# Side-chain edits in a nanobody against the tcpP carrier domain

The starting design was a nanobody (VHH) modelled against the carrier domain of the nonribosomal peptide synthetase tcpP from Claviceps purpurea. Every structure and outcome described here was computed, and none was measured.

Target sequence: ATADTKLSALMNTMSEALTIPAQMIRPELSFTDVGGNSLLAIKMLSALRQKGLSLSMSSLFLLPTISEISNHIIEFD

Starting design: DVQLVESGGGLVQPGGSLRLSCAASGFTRSIRAMGWFRQAPGKEREFIGSIFVLTGPTFYAVSEKGRFTISRDNSKNTLYLQMNSLRPEDTAVYYCAAAALIHGYDDQYWGQGTLVTVSS

Predicted complex (target, then binder):
Amino acid sequence: ATADTKLSALMNTMSEALTIPAQMIRPELSFTDVGGNSLLAIKMLSALRQKGLSLSMSSLFLLPTISEISNHIIEFD
Amino acid sequence: DVQLVESGGGLVQPGGSLRLSCAASGFTRSIRAMGWFRQAPGKEREFIGSIFVLTGPTFYAVSEKGRFTISRDNSKNTLYLQMNSLRPEDTAVYYCAAAALIHGYDDQYWGQGTLVTVSS
Repeated sequence: ATADTKLSALMNTMSEALTIPAQMIRPELSFTDVGGNSLLAIKMLSALRQKGLSLSMSSLFLLPTISEISNHIIEFD
Repeated sequence: DVQLVESGGGLVQPGGSLRLSCAASGFTRSIRAMGWFRQAPGKEREFIGSIFVLTGPTFYAVSEKGRFTISRDNSKNTLYLQMNSLRPEDTAVYYCAAAALIHGYDDQYWGQGTLVTVSS
């Protein structure tokens, strides 16, 4: 998938897992800016995996923006 | 792979200060960000803040602004957490973490944790 596809998948998954409108999730925000925490992170990472996408807990929290986080998403078949 | 080892935890009185260290080794050039978390007994692991390695900007969870400072010594691949004006509610195991891609894998990189106890 392209970089834009990974970013879109991440933002949609955040919207689903955090139960917030997709419009509230902007690429310049961090996971904690959008209300993420450890429990919601587990839910979100699981949802990404069901979509064939892998991301670590550390990358999700440590990278400063959703855009940067999406660069760490790995596709698997 | 990347290994992270925390040190500097211990017992400190309220109002005191403590500096934690996290030494990184292995494929350290692959590290994009490093940061600190903590976990108090019976609580979820809480993000404190991080530093974006190459450019150096730090960011912190909103709740931790003002008392904690994250810095990094690039020449030694060491991350620091300076904690000032410590309170009993800061008692927790403090963890160092890193975000890295190694050989196309986004693995989890955590240290073993170092205990900080704030008590009189």

Residues are numbered sequentially along each chain, without an antibody numbering scheme.

The nanobody met a largely helical surface with both its loops and its framework. Its Ala33, Phe37, Phe47, Ser50, Phe59 and Ala99 gathered around the target's Leu62, while Phe52 in CDR2 lay against the target's Leu63, Pro64 and Glu68. In CDR3, Asp106 formed hydrogen bonds with the target's Ser56, Ser59 and His72, and the backbone of Ala98 bonded to the target's Ser58. This design was the first baseline, meaning the best design so far, from which each candidate was made and against which it was judged.

Candidate 1. Changing alanine 99 to histidine in CDR3 was predicted to destabilize the complex. Histidine touched the target's Ser59, Leu62 and Leu63, as alanine had, but the nanobody shifted. Among other changes, its Arg32 left the target's His72 for a salt bridge with Glu68, and its Glu44 lost contact with the target's Leu39. The ring probably needed more room than the original arrangement offered.

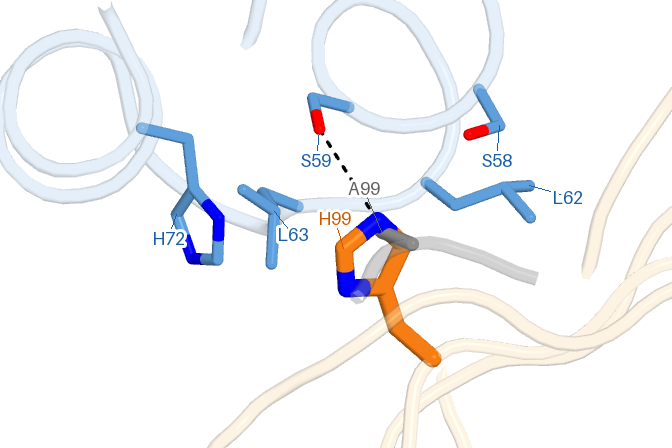
Alanine 99 to histidine is shown near the target's Ser59, Leu62 and Leu63, with the old side chain gray, the new one orange and target residues blue. In every panel, a dashed line is a polar contact in that particular model; the text follows the consensus of the predictions, so the two can differ.

Candidate 2. Phenylalanine 52 to arginine in CDR2, together with aspartate 106 to asparagine in CDR3, was predicted to be tolerated, with no clear gain. Arg52 gave up the ring's contacts with the target's Leu63 and Pro64 but formed a salt bridge with Glu68. Asn106 lost the aspartate's hydrogen bonds and bonded to the target's Ser54 instead. A gain at one site may have offset a loss at the other, and the baseline stayed as it was.

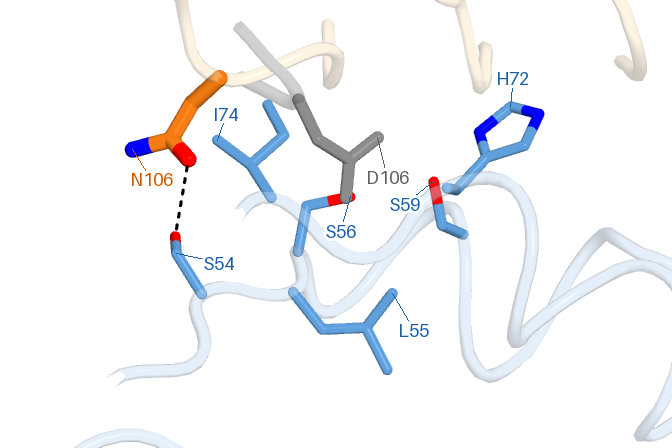
Aspartate 106 to asparagine is shown with the target's Ser54, Ser56, Ser59 and His72.

Candidate 3. The pairing of phenylalanine 52 to tryptophan with alanine 97 to leucine was computed to be strongly unfavorable. In the baseline, Phe52 rested on the target's Leu63, Pro64 and Glu68, and Ala97 in CDR3 only grazed Leu62. The candidate could not be placed reliably, so its contacts were unknown. Both edits added bulk, which suggests crowding at either site or both.

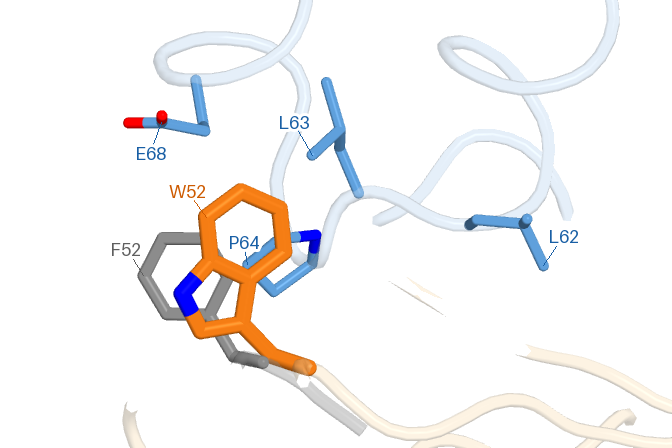
Phenylalanine 52 to tryptophan appears beside the target's Leu63, Pro64 and Glu68.

Candidate 4. Serine 50 to threonine in CDR2 and tyrosine 109 to aspartate in CDR3 were together predicted to be harmless, though no improvement. Threonine retained a hydroxyl group and, like serine, lay against the target's Leu62 and hydrogen bonded to its backbone. Residue 109 merely brushed the target's Ser58 in either form, so it probably had little to lose. Neither edit was kept.

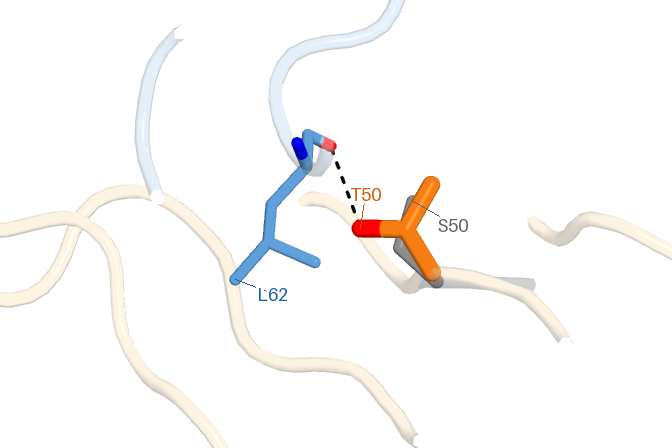
Serine 50 to threonine is drawn next to the target's Leu62.

Candidate 5. Editing alanine 99 to phenylalanine was predicted to be harmful. Alanine's methyl group had fitted against the target's Ser59, Leu62 and Leu63, whereas the candidate had no dependable binding geometry. An aromatic ring often suits leucine neighbors, but here, as with histidine, space seemed to be the limit.

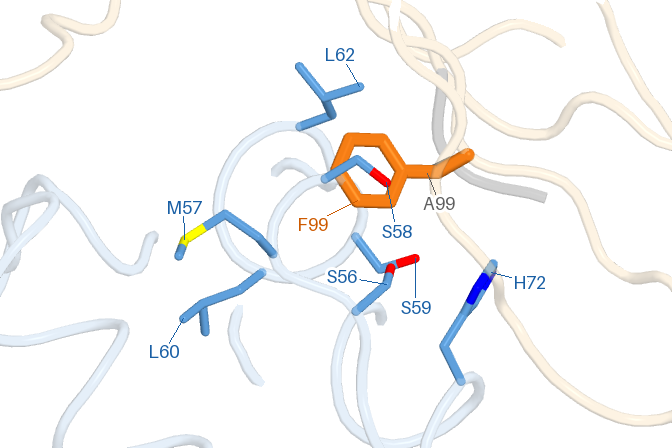
Alanine 99 to phenylalanine is overlaid on the baseline pose near the target's Ser58, Ser59 and Leu62.

Candidate 6. Two CDR1 edits, arginine 32 to glycine and glycine 35 to tyrosine, were predicted to destabilize the complex severely. Arg32 had leaned on the target's His72, and Gly35 had lain just within reach of Leu62. No trustworthy model of the new interface emerged. Removing the arginine contact or forcing a ring into a glycine's space could each have been responsible.

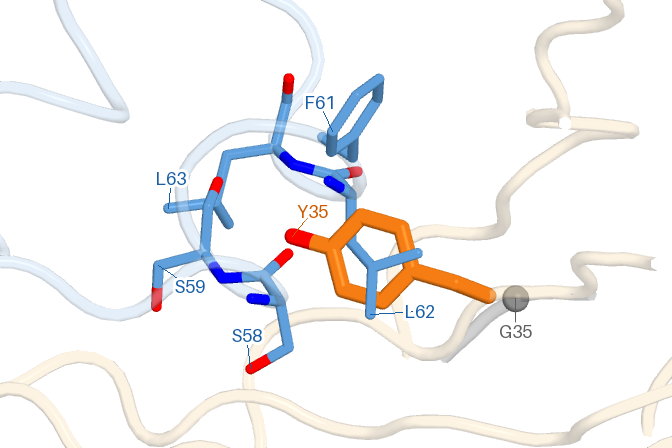
Glycine 35 to tyrosine is superimposed on the baseline pose beside the target's Phe61, Leu62 and Leu63.

Candidate 7. In CDR3, the combination of glycine 104 to leucine, aspartate 106 to arginine and tyrosine 109 to phenylalanine was computed to be unfavorable. Gly104 and Tyr109 had made only glancing contact with the target's Ile74 and Ser58, respectively, while Asp106 had bonded to Ser56, Ser59 and His72. A long, positive side chain would be unlikely to reproduce those bonds. However, the candidate's placement was uncertain, and no single edit could be blamed.

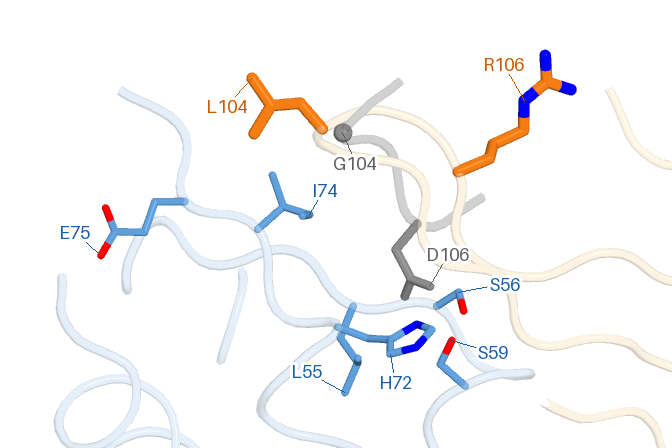
Aspartate 106 to arginine and glycine 104 to leucine are laid onto the baseline pose near the target's Ser56, Ser59, His72 and Ile74.

Candidate 8. On its own, alanine 100 to lysine in CDR3 was predicted to be highly damaging. Alanine had only skimmed the target's Ser59 and His72, and the lysine variant could not be positioned with confidence. Such faint contacts did not explain so large an effect, although a long, charged side chain may have been hard to accommodate there.

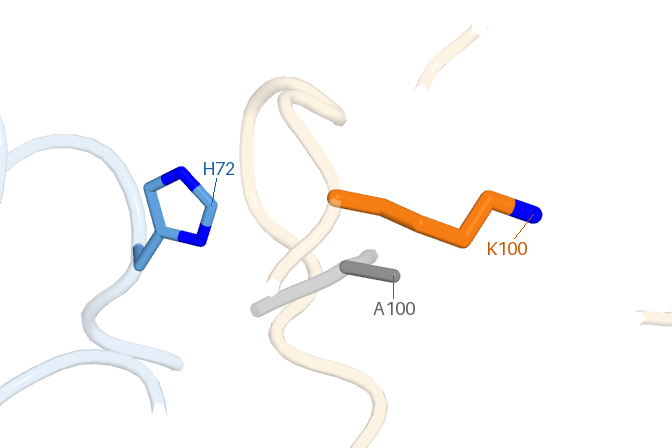
Alanine 100 to lysine is shown with the target's His72.

Candidate 9. Phenylalanine 52 to arginine, alanine 99 to arginine and aspartate 107 to asparagine were jointly predicted to stabilize the complex. Arg52 touched only the target's Pro64, while Arg99 lay against Leu62 and Leu63 and hydrogen bonded to Ser58, Ser59 and His72. Residue 107 in CDR3 lost its faint contact with the target's Ser56 and Ser58. The nanobody also moved, bringing its Arg32 into a salt bridge with the target's Glu68 and breaking the backbone hydrogen bond between its Arg45 and the target's Ser38. The source of the gain could not be singled out, and all three edits entered the new baseline.

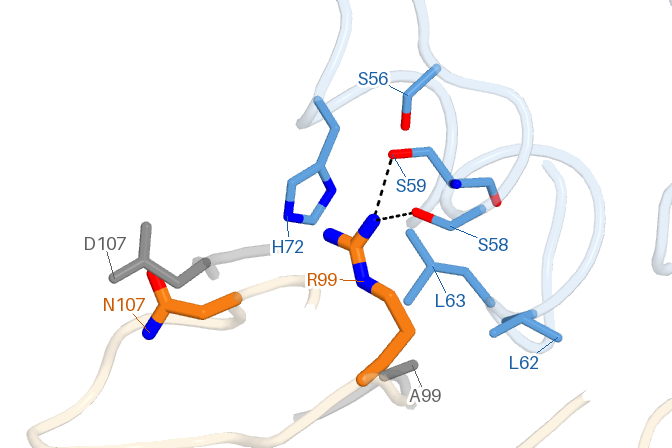
Alanine 99 to arginine and aspartate 107 to asparagine appear near the target's Ser56, Ser58, Ser59 and His72, with the old binder laid onto the new pose.

Candidate 10. Returning arginine 99 to alanine was predicted to be advantageous. The arginine's hydrogen bonds disappeared, and alanine settled against the target's Ser58, Ser59 and Leu62. The pose shifted again, restoring the contacts of the nanobody's Arg32, Arg45 and Phe47 with the target's His72, Ser38 and Thr32, respectively. The overall fit allowed by a small residue apparently outweighed the extra bonds of a large one. This became the baseline, differing from the start only by Arg52 and Asn107.

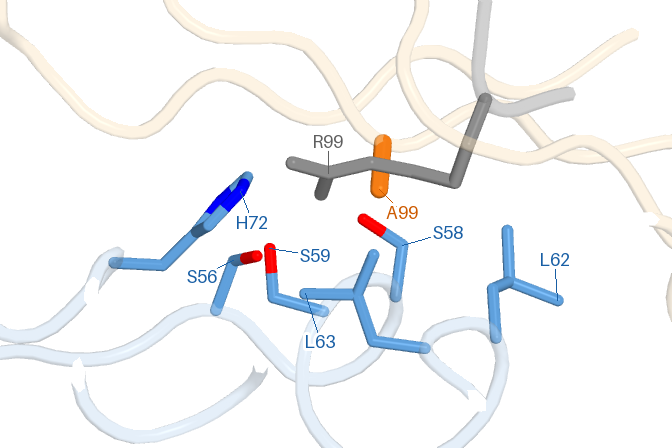
Arginine 99 to alanine is drawn among the target's Ser58, Ser59, Leu62 and His72.

Candidate 11. The CDR1 edit alanine 33 to valine was computed to be unfavorable. Valine kept the contact with the target's Leu62 and added Leu63, and new hydrogen bonds formed elsewhere to the target's Ser38 and Ser58. However, the nanobody's Ala98 lost its backbone bond to Ser58, its Ala99 came off Leu62, and its Phe47 left the target's Thr32. The branched side chain may have wedged its neighbors away from the surface.

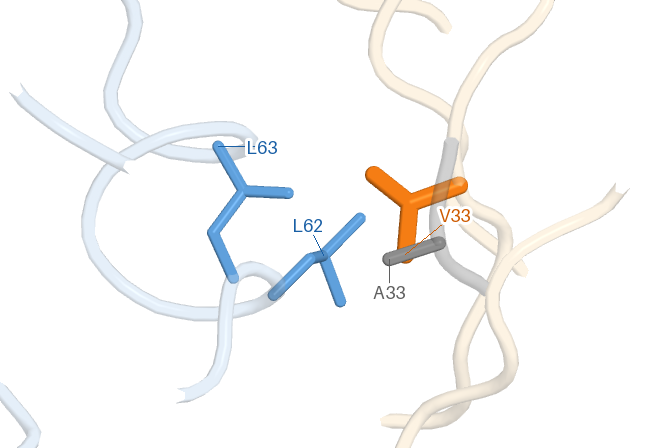
Alanine 33 to valine is shown against the target's Leu62 and Leu63.

Candidate 12. Serine 50 to methionine, arginine 52 to tyrosine and leucine 101 to threonine were predicted to be very harmful as a set. In the baseline, Ser50 bonded to the backbone of the target's Leu62, Arg52 now formed a salt bridge with Glu68, and Leu101 in CDR3 rested on His72. The candidate yielded no reliable arrangement. The edits removed a hydroxyl at the first site, a charge at the second and nonpolar surface at the third, and any of these could have mattered.

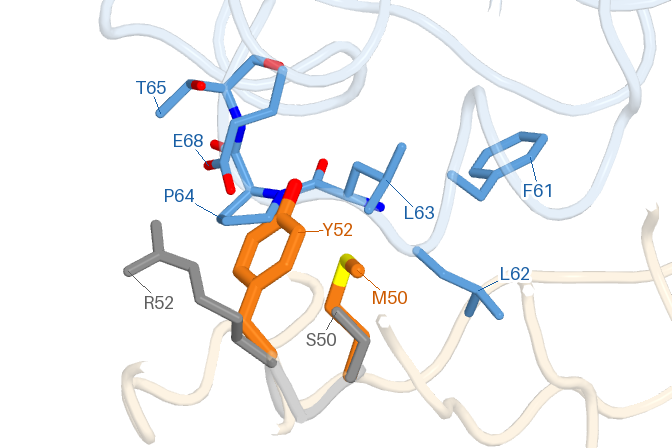
Arginine 52 to tyrosine and serine 50 to methionine are overlaid on the baseline pose by the target's Leu62, Pro64 and Glu68.

Candidate 13. Leucine 54 to glycine in CDR2, combined with histidine 103 to arginine in CDR3, was predicted to be helpful. Neither position held a steady contact with the target before or after. The nanobody's Arg52, however, gained close contact with the target's Pro64 and Glu68. An indirect effect on loop shape was plausible, though the contacts did not reveal which edit produced the benefit. Both were carried into the baseline.

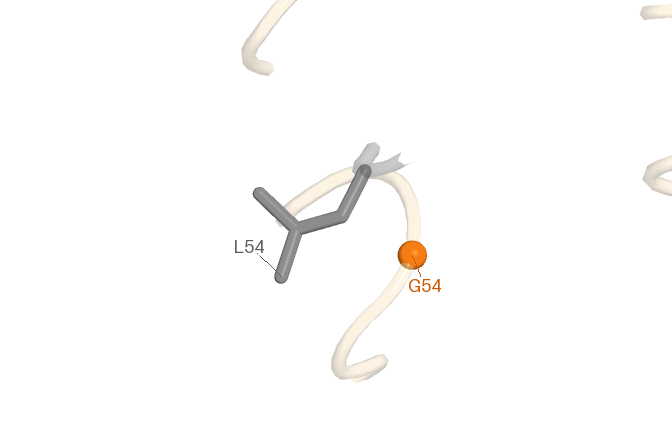
Leucine 54 to glycine is shown with no target residue near enough to draw.

Candidate 14. Changing alanine 97 to valine and tyrosine 105 to phenylalanine in CDR3 was predicted to destabilize the complex greatly. Either ring at 105 lay against the target's Ile74, while Val97 pressed on Ser58 and Leu62, where alanine had hardly reached. The nanobody's Phe37 lost contact with the target's Leu62, its Ala99 left Ser59, and the bond from its Ala98 backbone to Ser58 broke. This pattern suggested crowding at 97, although that edit was not tested alone.

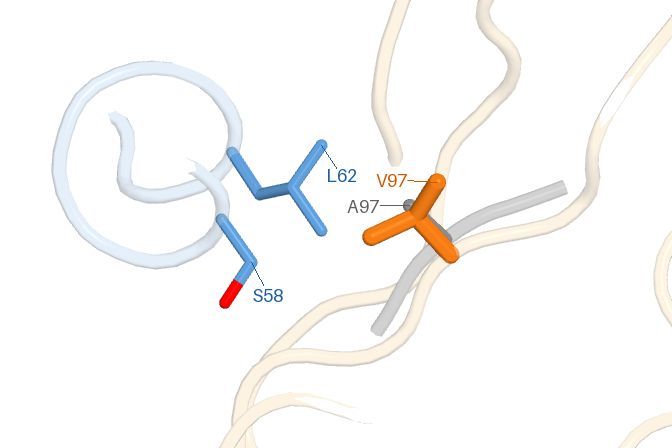
Alanine 97 to valine appears with the target's Ser58 and Leu62.

Candidate 15. In CDR2, phenylalanine 59 to arginine was computed to be about neutral. The ring had covered the target's Ser30, Thr32, Leu62, Leu63 and Pro64. Arginine stayed against Pro64 and hydrogen bonded to Ser30, Thr32 and the backbone of Phe61, Leu62 and Leu63. Polar groups must shed water to form such bonds, which may be why they only made up for the lost packing. The baseline kept Phe59.

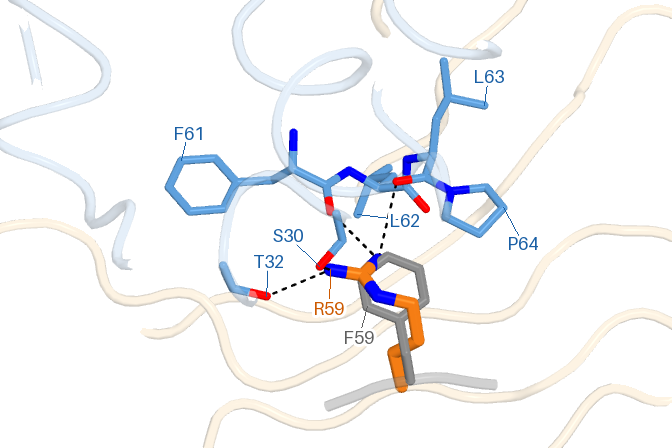
Phenylalanine 59 to arginine is drawn with the target's Ser30, Thr32 and Phe61 through Pro64.

Candidate 16. Arginine 32 to glycine, arginine 52 to serine and alanine 97 to asparagine were together predicted to be severely damaging. Gly32 no longer reached the target's His72, and Ser52 lost the Glu68 salt bridge and scarcely met Pro64. Asn97 touched the target's Leu62 and bonded to Ser58, which also gained a bond from the nanobody's Gln108. Yet the nanobody's Phe37, Ala98 and Ala99 lost the same contacts as with valine at 97. Crowding there probably compounded the loss of the arginines.

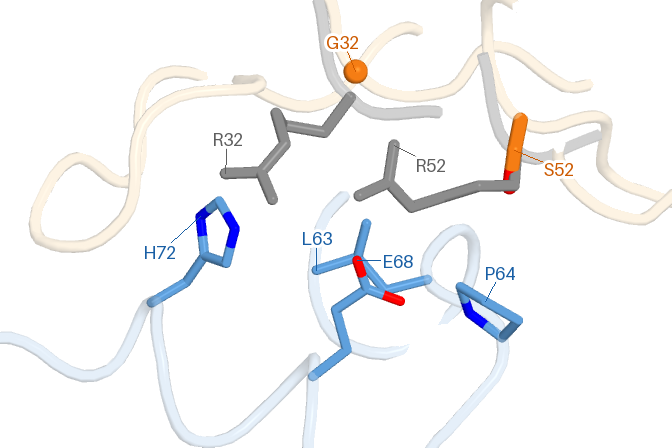
Arginine 52 to serine and arginine 32 to glycine are shown near the target's Pro64, Glu68 and His72.

The best design overall was candidate 13, which carried phenylalanine 52 to arginine, leucine 54 to glycine, histidine 103 to arginine and aspartate 107 to asparagine. It was computed to be far more favorable than the start, and its interface was predicted with confidence.

Final design: DVQLVESGGGLVQPGGSLRLSCAASGFTRSIRAMGWFRQAPGKEREFIGSIRVGTGPTFYAVSEKGRFTISRDNSKNTLYLQMNSLRPEDTAVYYCAAAALIRGYDNQYWGQGTLVTVSS

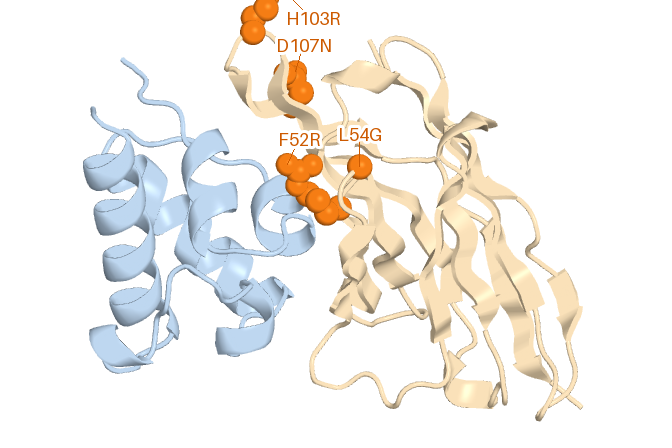
The whole final complex is shown with the target pale blue, the binder pale orange and the side chains that differ from the start as orange spheres.

For this target, the predictions favored a binder that enclosed the hydrophobic stretch from Phe61 to Pro64. The nanobody did so with aromatic rings at 37, 47 and 59, alanines at 33 and 99, and a small hydroxyl side chain at 50, where serine or threonine reached the target's backbone. Arginine was an acceptable alternative at 59. Around that core, the preferred design placed Arg52 against the target's acidic Glu68, Arg32 and Leu101 against His72, and Tyr105 against Ile74. Its Asp106 bonded to the target's Ser56, Ser59 and His72, and its Ala98 backbone to Ser58. Gly54, Arg103 and Asn107 accompanied the gains without steadily touching the target.

The predictions mainly argued against enlarging the binder's small residues. Single edits showed this at 33, 99 and 100, and combined edits suggested it at 35 and 97. Candidates that removed Arg32 or Arg52 along with other changes also fared poorly. New contacts generally did not pay when they displaced the existing fit around the target's Ser58 and Leu62.